Engineer: The site on this DUF192 domain-containing protein mixes exposed aromatic and methionine side chains with lysines and polar groups. How does a binder cover the greasy parts while satisfying the charges beside them? We start from a helical minibinder of 70 residues.

Target: MMKKLFILFSLLLLTGCTQKSQVSIKNHAFDVEIASNTAERAKGLMFRKSLDEDKGMLFIFPKQEKHSFWMKNTYIPLDIIWINEAKEIVYIQKNAQPHSGSINPDIEAKYVLEINTGLSDKYNFKLEDKVSLEGI

Starting binder: QDEEEEEEEEEMIDDAADLLDEAENGKSSAEEIMKKFRAMLKEYRDVIDAAFEAFLTEIAQEILEIARAQ

A model of the two together, with the target as the first chain:
């Protein structure tokens, strides 16, 4: 009985493979850290010195409403993408600068994605683009 | 930016997260958690600005909501 559970656990360790949470837009995938409670969301990417181009942070809120974002204690310049419950882009703040003030779009969202600045332009992300959330 | 101030700010955020987790896991009464929360406000007084006040208010409201559900 216990030996089957041990074998399954050992196989997972040997593969070293856990499916990471991914956000995809227009065939561009980002491996994301999840911020899903009040403290995780407030901390966000604060204090981080760098962020890989294929990495990001996905903020998940309990309900769709307006959300303010800030760049307090954030060293990495970011593109910040608001996404509604239907998983469509509803607002893009391009090039949010380190330590800049709050960003208060007059729109409701369920998710917010933070990625390195410039990628929205590089990948041509637009309002109404579909967003895919995998492993989330 | 003052490295000591940033360290204290990060510590405050992490302490607030711990209190919220304590409330969610039912480890302590709301009264105990709110006592710790108020002590935290005193401890970090010098690094709390208006943005942090809004964050801390939201944490307090969430702790109290969890307590009402219990």
């Amino acid at each position: 009985m216990m030996k089957k559970l041990f074998i399954l656990f050992s196989l997972l360790l040997l593969t070293g493979c856990t499916q990471k949470s991914q956000v995809s837009i227009k065939n561009h995938a980002f491996d994301v850290e999840i911020a899903s409670n009040t403290a995780e969301r407030a901390k966000g990417l604060m204090f981080r010195k760098s962020l890989d181009e294929d990495k990001g942070m996905l903020f998940i809120f309990p309900k769709q409403e307006k959300h303010s974002f800030w760049m307090k204690n954030t060293y990495i310049p970011l593109d910040i993408i608001w996404i509604n419950e239907a998983k469509e882009i509803v607002y893009i703040q391009k090039n949010a600068q380190p330590h800049s003030g709050s960003i208060n779009p007059d729109i409701e969202a369920k998710y917010v994605l933070e990625i390195n600045t410039g990628l929205s332009d590089k990948y041509n992300f637009k309002l109404e683009d579909k967003v895919s959330l995998e492993g989330i | 930016q003052d490295e000591e101030e940033e360290e204290e700010e990060e510590e405050m955020i992490d302490d607030a997260a711990d209190l919220l987790d304590e409330a969610e896991n039912g480890k302590s009464s709301a009264e105990e958690i709110m006592k710790k929360f108020r002590a935290m406000l005193k401890e970090y007084r010098d690094v709390i600005d208006a943005a942090f006040e809004a964050f801390l208010t939201e944490i307090a409201q969430e702790i109290l909501e969890i307590a009402r559900a219990q």

Analyst: The structures and outcomes here are all predictions, with no binding measured. Initially, the binder's first helix lies against target Lys43, Met46 and Phe47, while its third meets target Thr38, Ala39, Ala42, Trp70 and Lys72.

Engineer: What does Ala51Glu + Glu62Phe do in the binder's third helix?

Analyst: The modelled interface deteriorates. Ala51 originally rests against target Trp70 and Glu62 hydrogen-bonds to target Thr38. Phenylalanine cannot make that bond, but the mutant has no reliable placement, so the cause is uncertain.

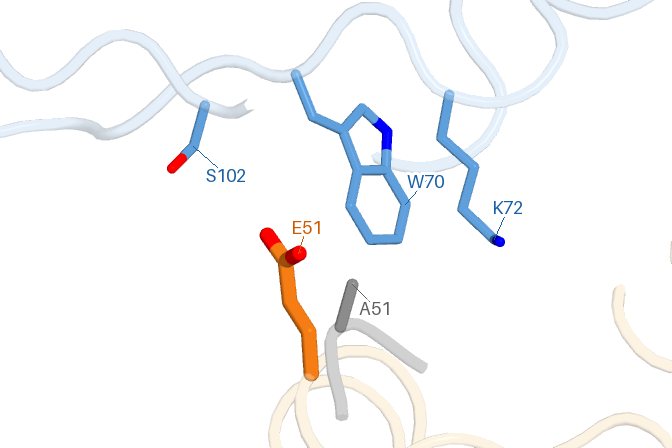
Ala51Glu overlaid on the baseline pose near target Trp70, Lys72 and Ser102, with the old side chain gray, the new orange and the target blue. These views use one predicted model apiece and draw its polar contacts as dashes; the description keeps to bonds found in a majority of the models.

Engineer: And Phe55Leu, in the same helix?

Analyst: It is expected to be a weaker binder. Phe55 covers target Thr38, Ala39 and Ala42, and with leucine the docking becomes uncertain. Such small target residues may need a broad ring over them.

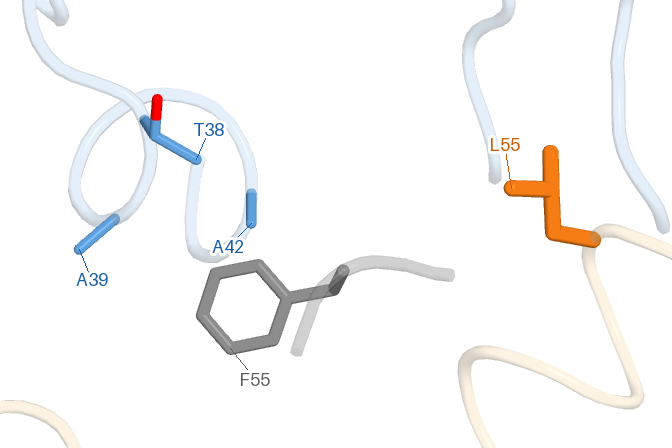
Phe55Leu overlaid on the baseline pose beside target Thr38, Ala39 and Ala42.

Engineer: How about Ile13Phe + Ala51Asp?

Analyst: The prediction is essentially unchanged, so neither is kept. In the first helix, Phe13 retains isoleucine's contacts with target Lys43, Met46 and Phe47 and adds Ala42. Asp51 still leans on target Trp70. Binder Glu6 gains target Phe47 while binder Glu58 loses target Thr38, perhaps an even trade.

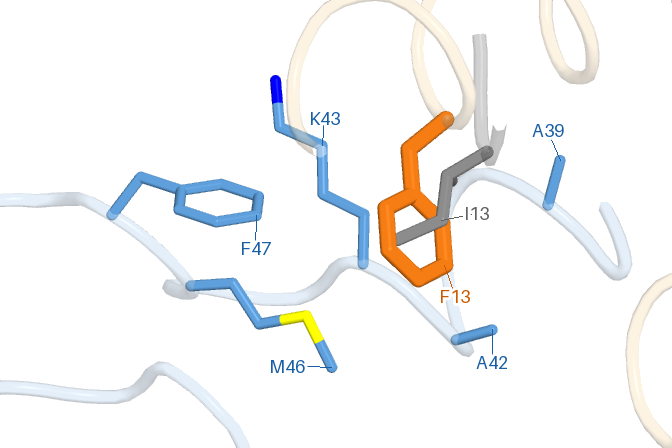
Ile13Phe among target Ala42, Lys43, Met46 and Phe47.

Engineer: What about Ala51Asp + Phe52Tyr?

Analyst: The modelled interface improves greatly, and this becomes the baseline. Asp51 keeps target Trp70 and now forms a salt bridge with target Lys72. Tyr52 preserves phenylalanine's packing against both, and gains a hydrogen bond to target Asn73. Binder Glu6 again reaches target Phe47. Asp51 lacks that bridge in the previous mutant, so the pair may cooperate, though neither is tested alone.

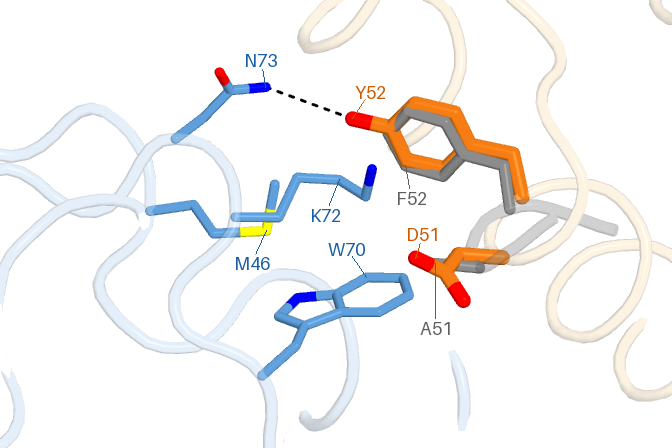
Phe52Tyr and Ala51Asp with target Met46, Trp70, Lys72 and Asn73.

Engineer: Does Arg68Ala, near the binder's C-terminus, matter?

Analyst: The modelled interface holds steady, and Arg68 stays. Neither side chain makes lasting contact with the target.

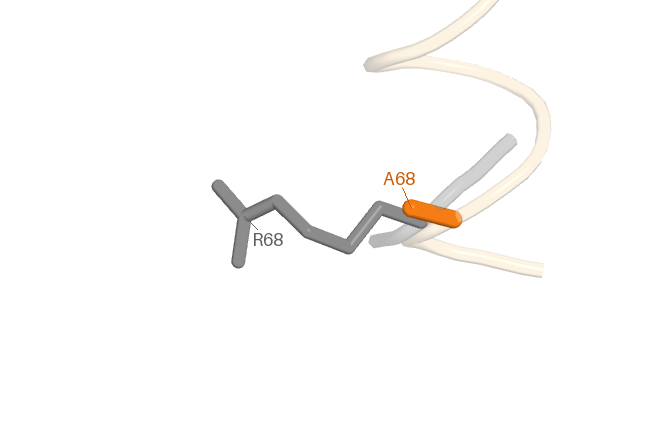
Arg68Ala, with no target residue near enough to draw.

Engineer: What happens with Ala17Tyr + Glu24Leu in the first helix?

Analyst: A much weaker binder is predicted, with no dependable docking. Ala17 only grazes target Ala39, and Glu24 has no regular partner. Tyrosine may be too bulky there, though the leucine could also contribute.

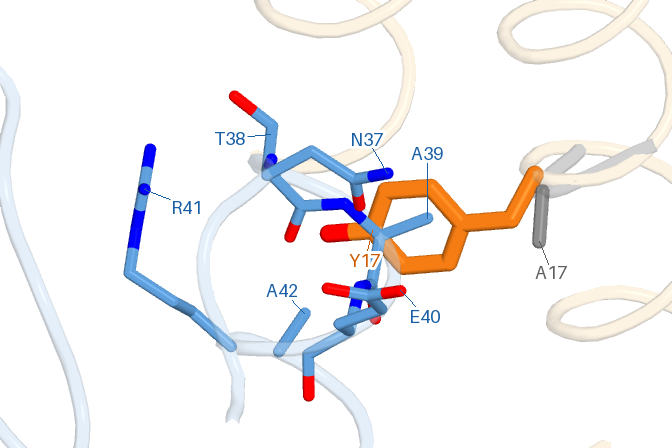
Ala17Tyr overlaid on the baseline pose near target Asn37, Thr38, Ala39 and Glu40.

Engineer: And Phe55Tyr?

Analyst: The modelled interface deteriorates. The ring still covers target Ala39 and Ala42 but loses Thr38. Its hydroxyl gains no hydrogen bond to the target, and may be unwelcome on this largely nonpolar patch.

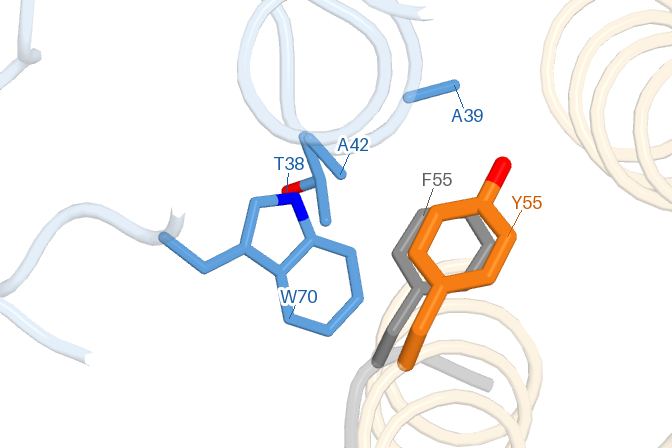
Phe55Tyr beside target Thr38, Ala39, Ala42 and Trp70.

Engineer: What of Phe55Gly?

Analyst: This is expected to be a far weaker binder, and its position on the target is unresolved. Glycine leaves no side chain to cover target Thr38, Ala39 and Ala42, and tends to loosen helices. Together, these substitutions suggest that position 55 needs a large, nonpolar ring.

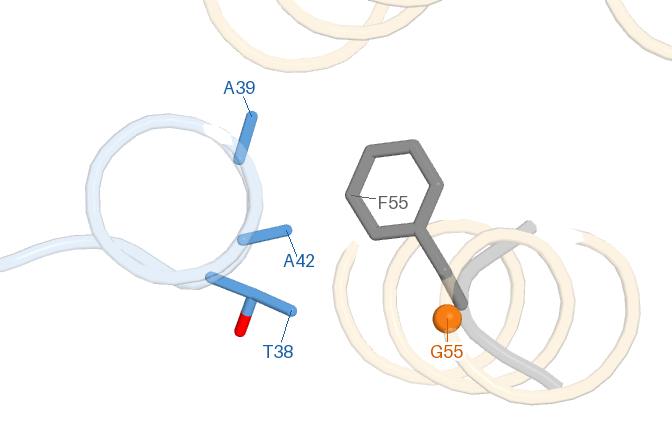
Phe55Gly with target Thr38, Ala39 and Ala42.

Engineer: How does Glu6Asp + Glu10Met fare in the first helix?

Analyst: The modelled interface deteriorates sharply, leaving no trustworthy pose. In the baseline, Glu6 touches target Phe47 and hydrogen-bonds to target Tyr75, while Glu10 lies against target Phe47 and pairs with target Lys43. Aspartate has less reach and methionine no charge, and either could be responsible.

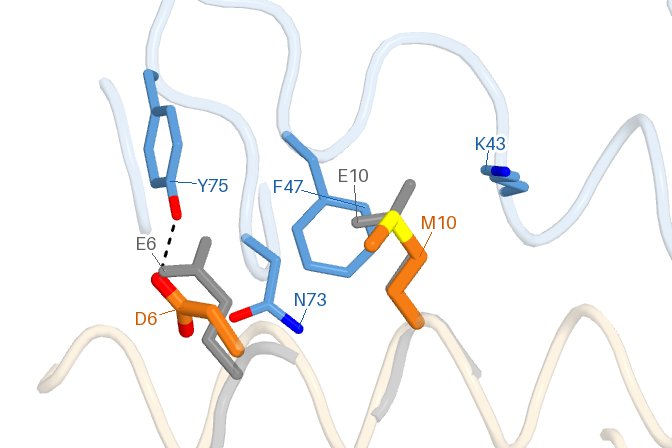
Glu6Asp and Glu10Met near target Lys43, Phe47, Asn73 and Tyr75.

Engineer: What does Ile13Phe + Ala60Lys give?

Analyst: It is expected to be a stronger binder, and both join the baseline. Phe13 again extends isoleucine's footprint to target Ala42, while position 60, in the third helix, stays clear of the target. Binder Asp21 and the backbone of binder Ala17 now hydrogen-bond to target Asn37, although Asp21 approaches the like-charged target Glu40. Phe13 brings no net gain in its earlier pairing, so it cannot take sole credit.

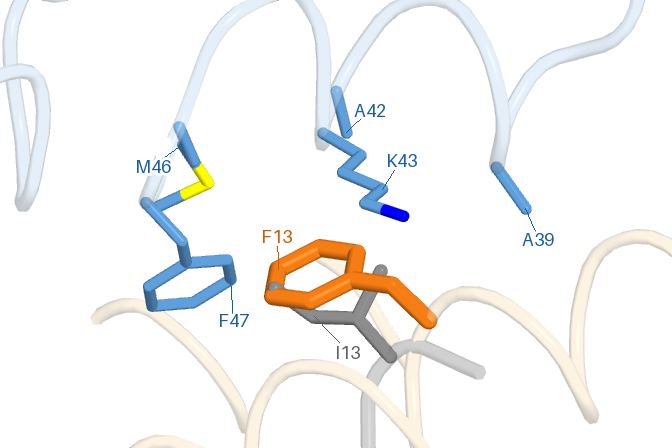
Ile13Phe with target Ala39, Ala42, Lys43, Met46 and Phe47.

Engineer: And Glu9Asp + Glu10Asn, in the first helix?

Analyst: The modelled interface suffers a large deterioration. Both still touch target Phe47, but Asp9 loses the hydrogen bond to target Asn73. Asn10 trades packing and a salt bridge with target Lys43 for a hydrogen bond. Glutamate's length, and its charge at 10, probably matter.

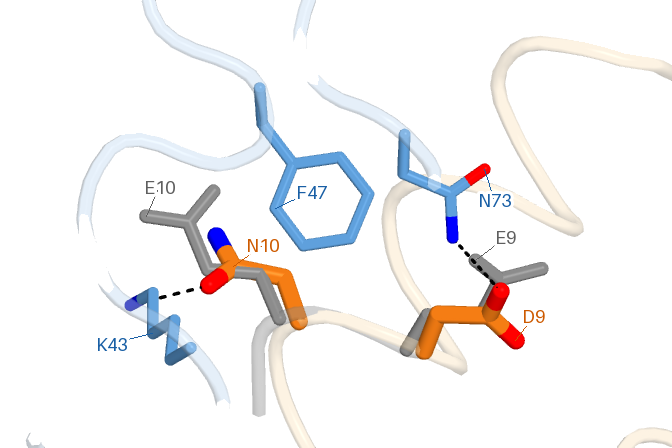
Glu10Asn and Glu9Asp beside target Lys43, Phe47 and Asn73.

Engineer: What about Asp49Trp + Glu58Gln?

Analyst: Predicted binding is much weaker, and the mutant cannot be placed with confidence. Asp49, in the loop before the third helix, normally pairs with target Lys72, while Glu58 rests on target Thr38. Tryptophan cannot form that salt bridge, a plausible but unisolated cause.

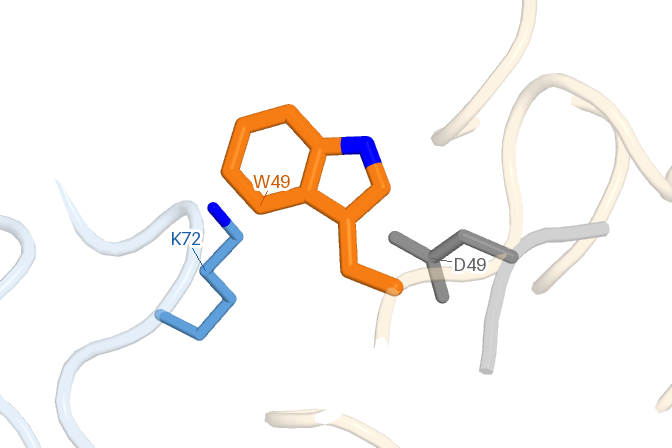
Asp49Trp near target Lys72.

Engineer: Does Ile59Leu change anything in the third helix?

Analyst: The modelled interface comes out about level, so Ile59 remains. Isoleucine sits against target Thr38 and Ala39, whereas leucine merely brushes Thr38. The hydrogen bonds to target Asn37 disappear, but so does the close approach to target Glu40, and binder Glu62 bonds to the target's Thr38 backbone. These changes may cancel.

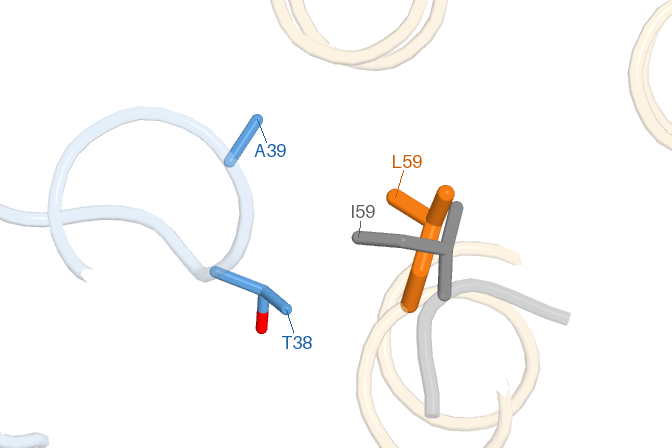
Ile59Leu beside target Thr38 and Ala39.

Engineer: And Glu8Leu, in the first helix?

Analyst: The modelled interface improves, and Leu8 is carried forward. Neither residue consistently touches the target, so contacts do not explain this. Easing repulsion within a very acidic helix is one possibility.

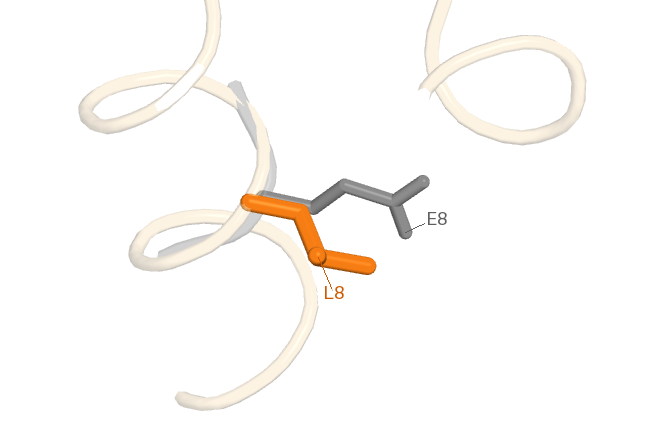
Glu8Leu, with no target residue within drawing range.

Engineer: What follows from Ala16Gly + Leu41Val?

Analyst: A far weaker binder is expected. Position 16 skims target Ala39 before and after, and position 41, in the second helix, has no stable target contact. Yet binder Glu58 loses target Thr38, and binder Ile59 loses target Ala39. Glycine and valine both favor helices less than the residues they replace, so the scaffold may be disturbed.

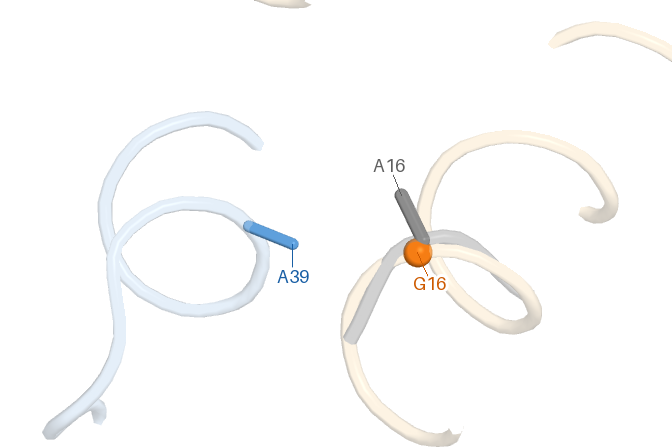
Ala16Gly near target Ala39.

Engineer: How about Glu6Thr + Phe13Leu?

Analyst: The modelled interface deteriorates. Thr6 keeps target Phe47 but gives up glutamate's contacts with target Tyr75 and its salt bridge to target Lys49. Leu13 falls short of target Ala42, and binder Tyr52 loses a contact with target Met46. Reduced reach at either mutated position could explain it.

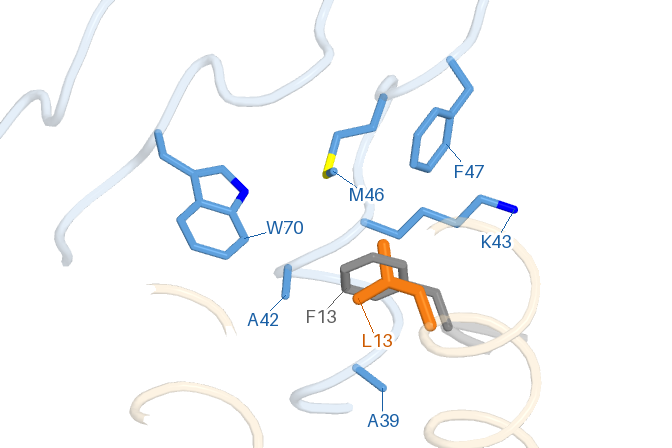
Phe13Leu among target Ala42, Lys43, Met46 and Phe47.

Engineer: And Asp21Tyr + Asp49Gln?

Analyst: It is predicted to be a much weaker binder. Tyr21 removes the like charge near target Glu40, but loses the hydrogen bond to target Asn37, scarcely touching it. Gln49 reduces the salt bridge with target Lys72 to a hydrogen bond, and binder Tyr52 again loses target Met46. The lost polar interactions apparently outweigh any relief from repulsion.

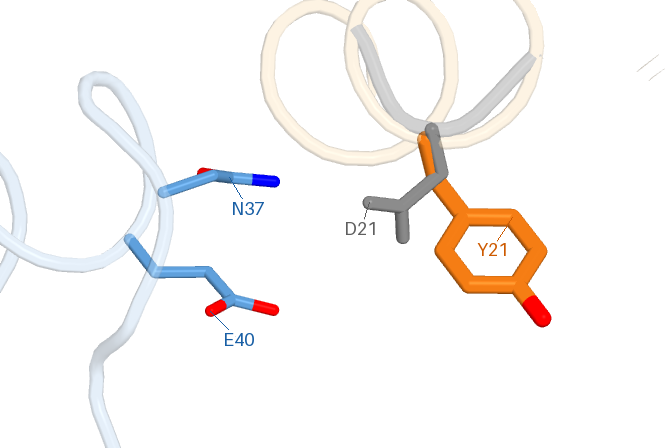
Asp21Tyr beside target Asn37 and Glu40.

Engineer: Which design comes out best overall?

Analyst: The one carrying Glu8Leu + Ile13Phe + Ala51Asp + Phe52Tyr + Ala60Lys. Its interface is confidently modelled, and it is expected to be a far stronger binder than the start.

Final binder: QDEEEEELEEEMFDDAADLLDEAENGKSSAEEIMKKFRAMLKEYRDVIDADYEAFLTEIKQEILEIARAQ

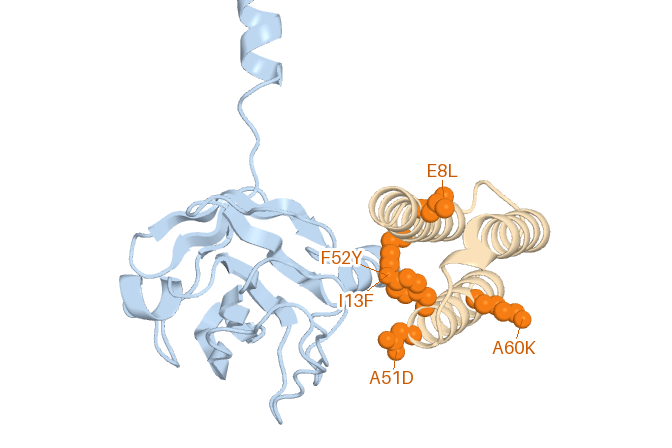
The whole final complex, with the target pale blue, the binder pale orange and side chains that differ from the start as orange spheres.

Engineer: So what does this target want from a binder?

Analyst: The predictions favor aromatic packing bordered by acids. On the binder, that means Phe55 over target Ala39 and Ala42, Phe13 against target Met46 and Phe47, and Tyr52 against target Trp70 while bonding to target Asn73. Glutamates at binder positions 6, 9 and 10 reach target Lys49, Asn73 and Lys43 respectively. Aspartates at 49 and 51 pair with target Lys72, and one at 21 bonds to target Asn37. Position 59 accepts isoleucine or leucine.

The predictions argue against shrinking Phe55 or giving it a hydroxyl. Less certainly, because those mutations come in pairs, they discourage shortening or neutralizing the interface acids, adding bulk at 17, and introducing poor helix formers into the scaffold.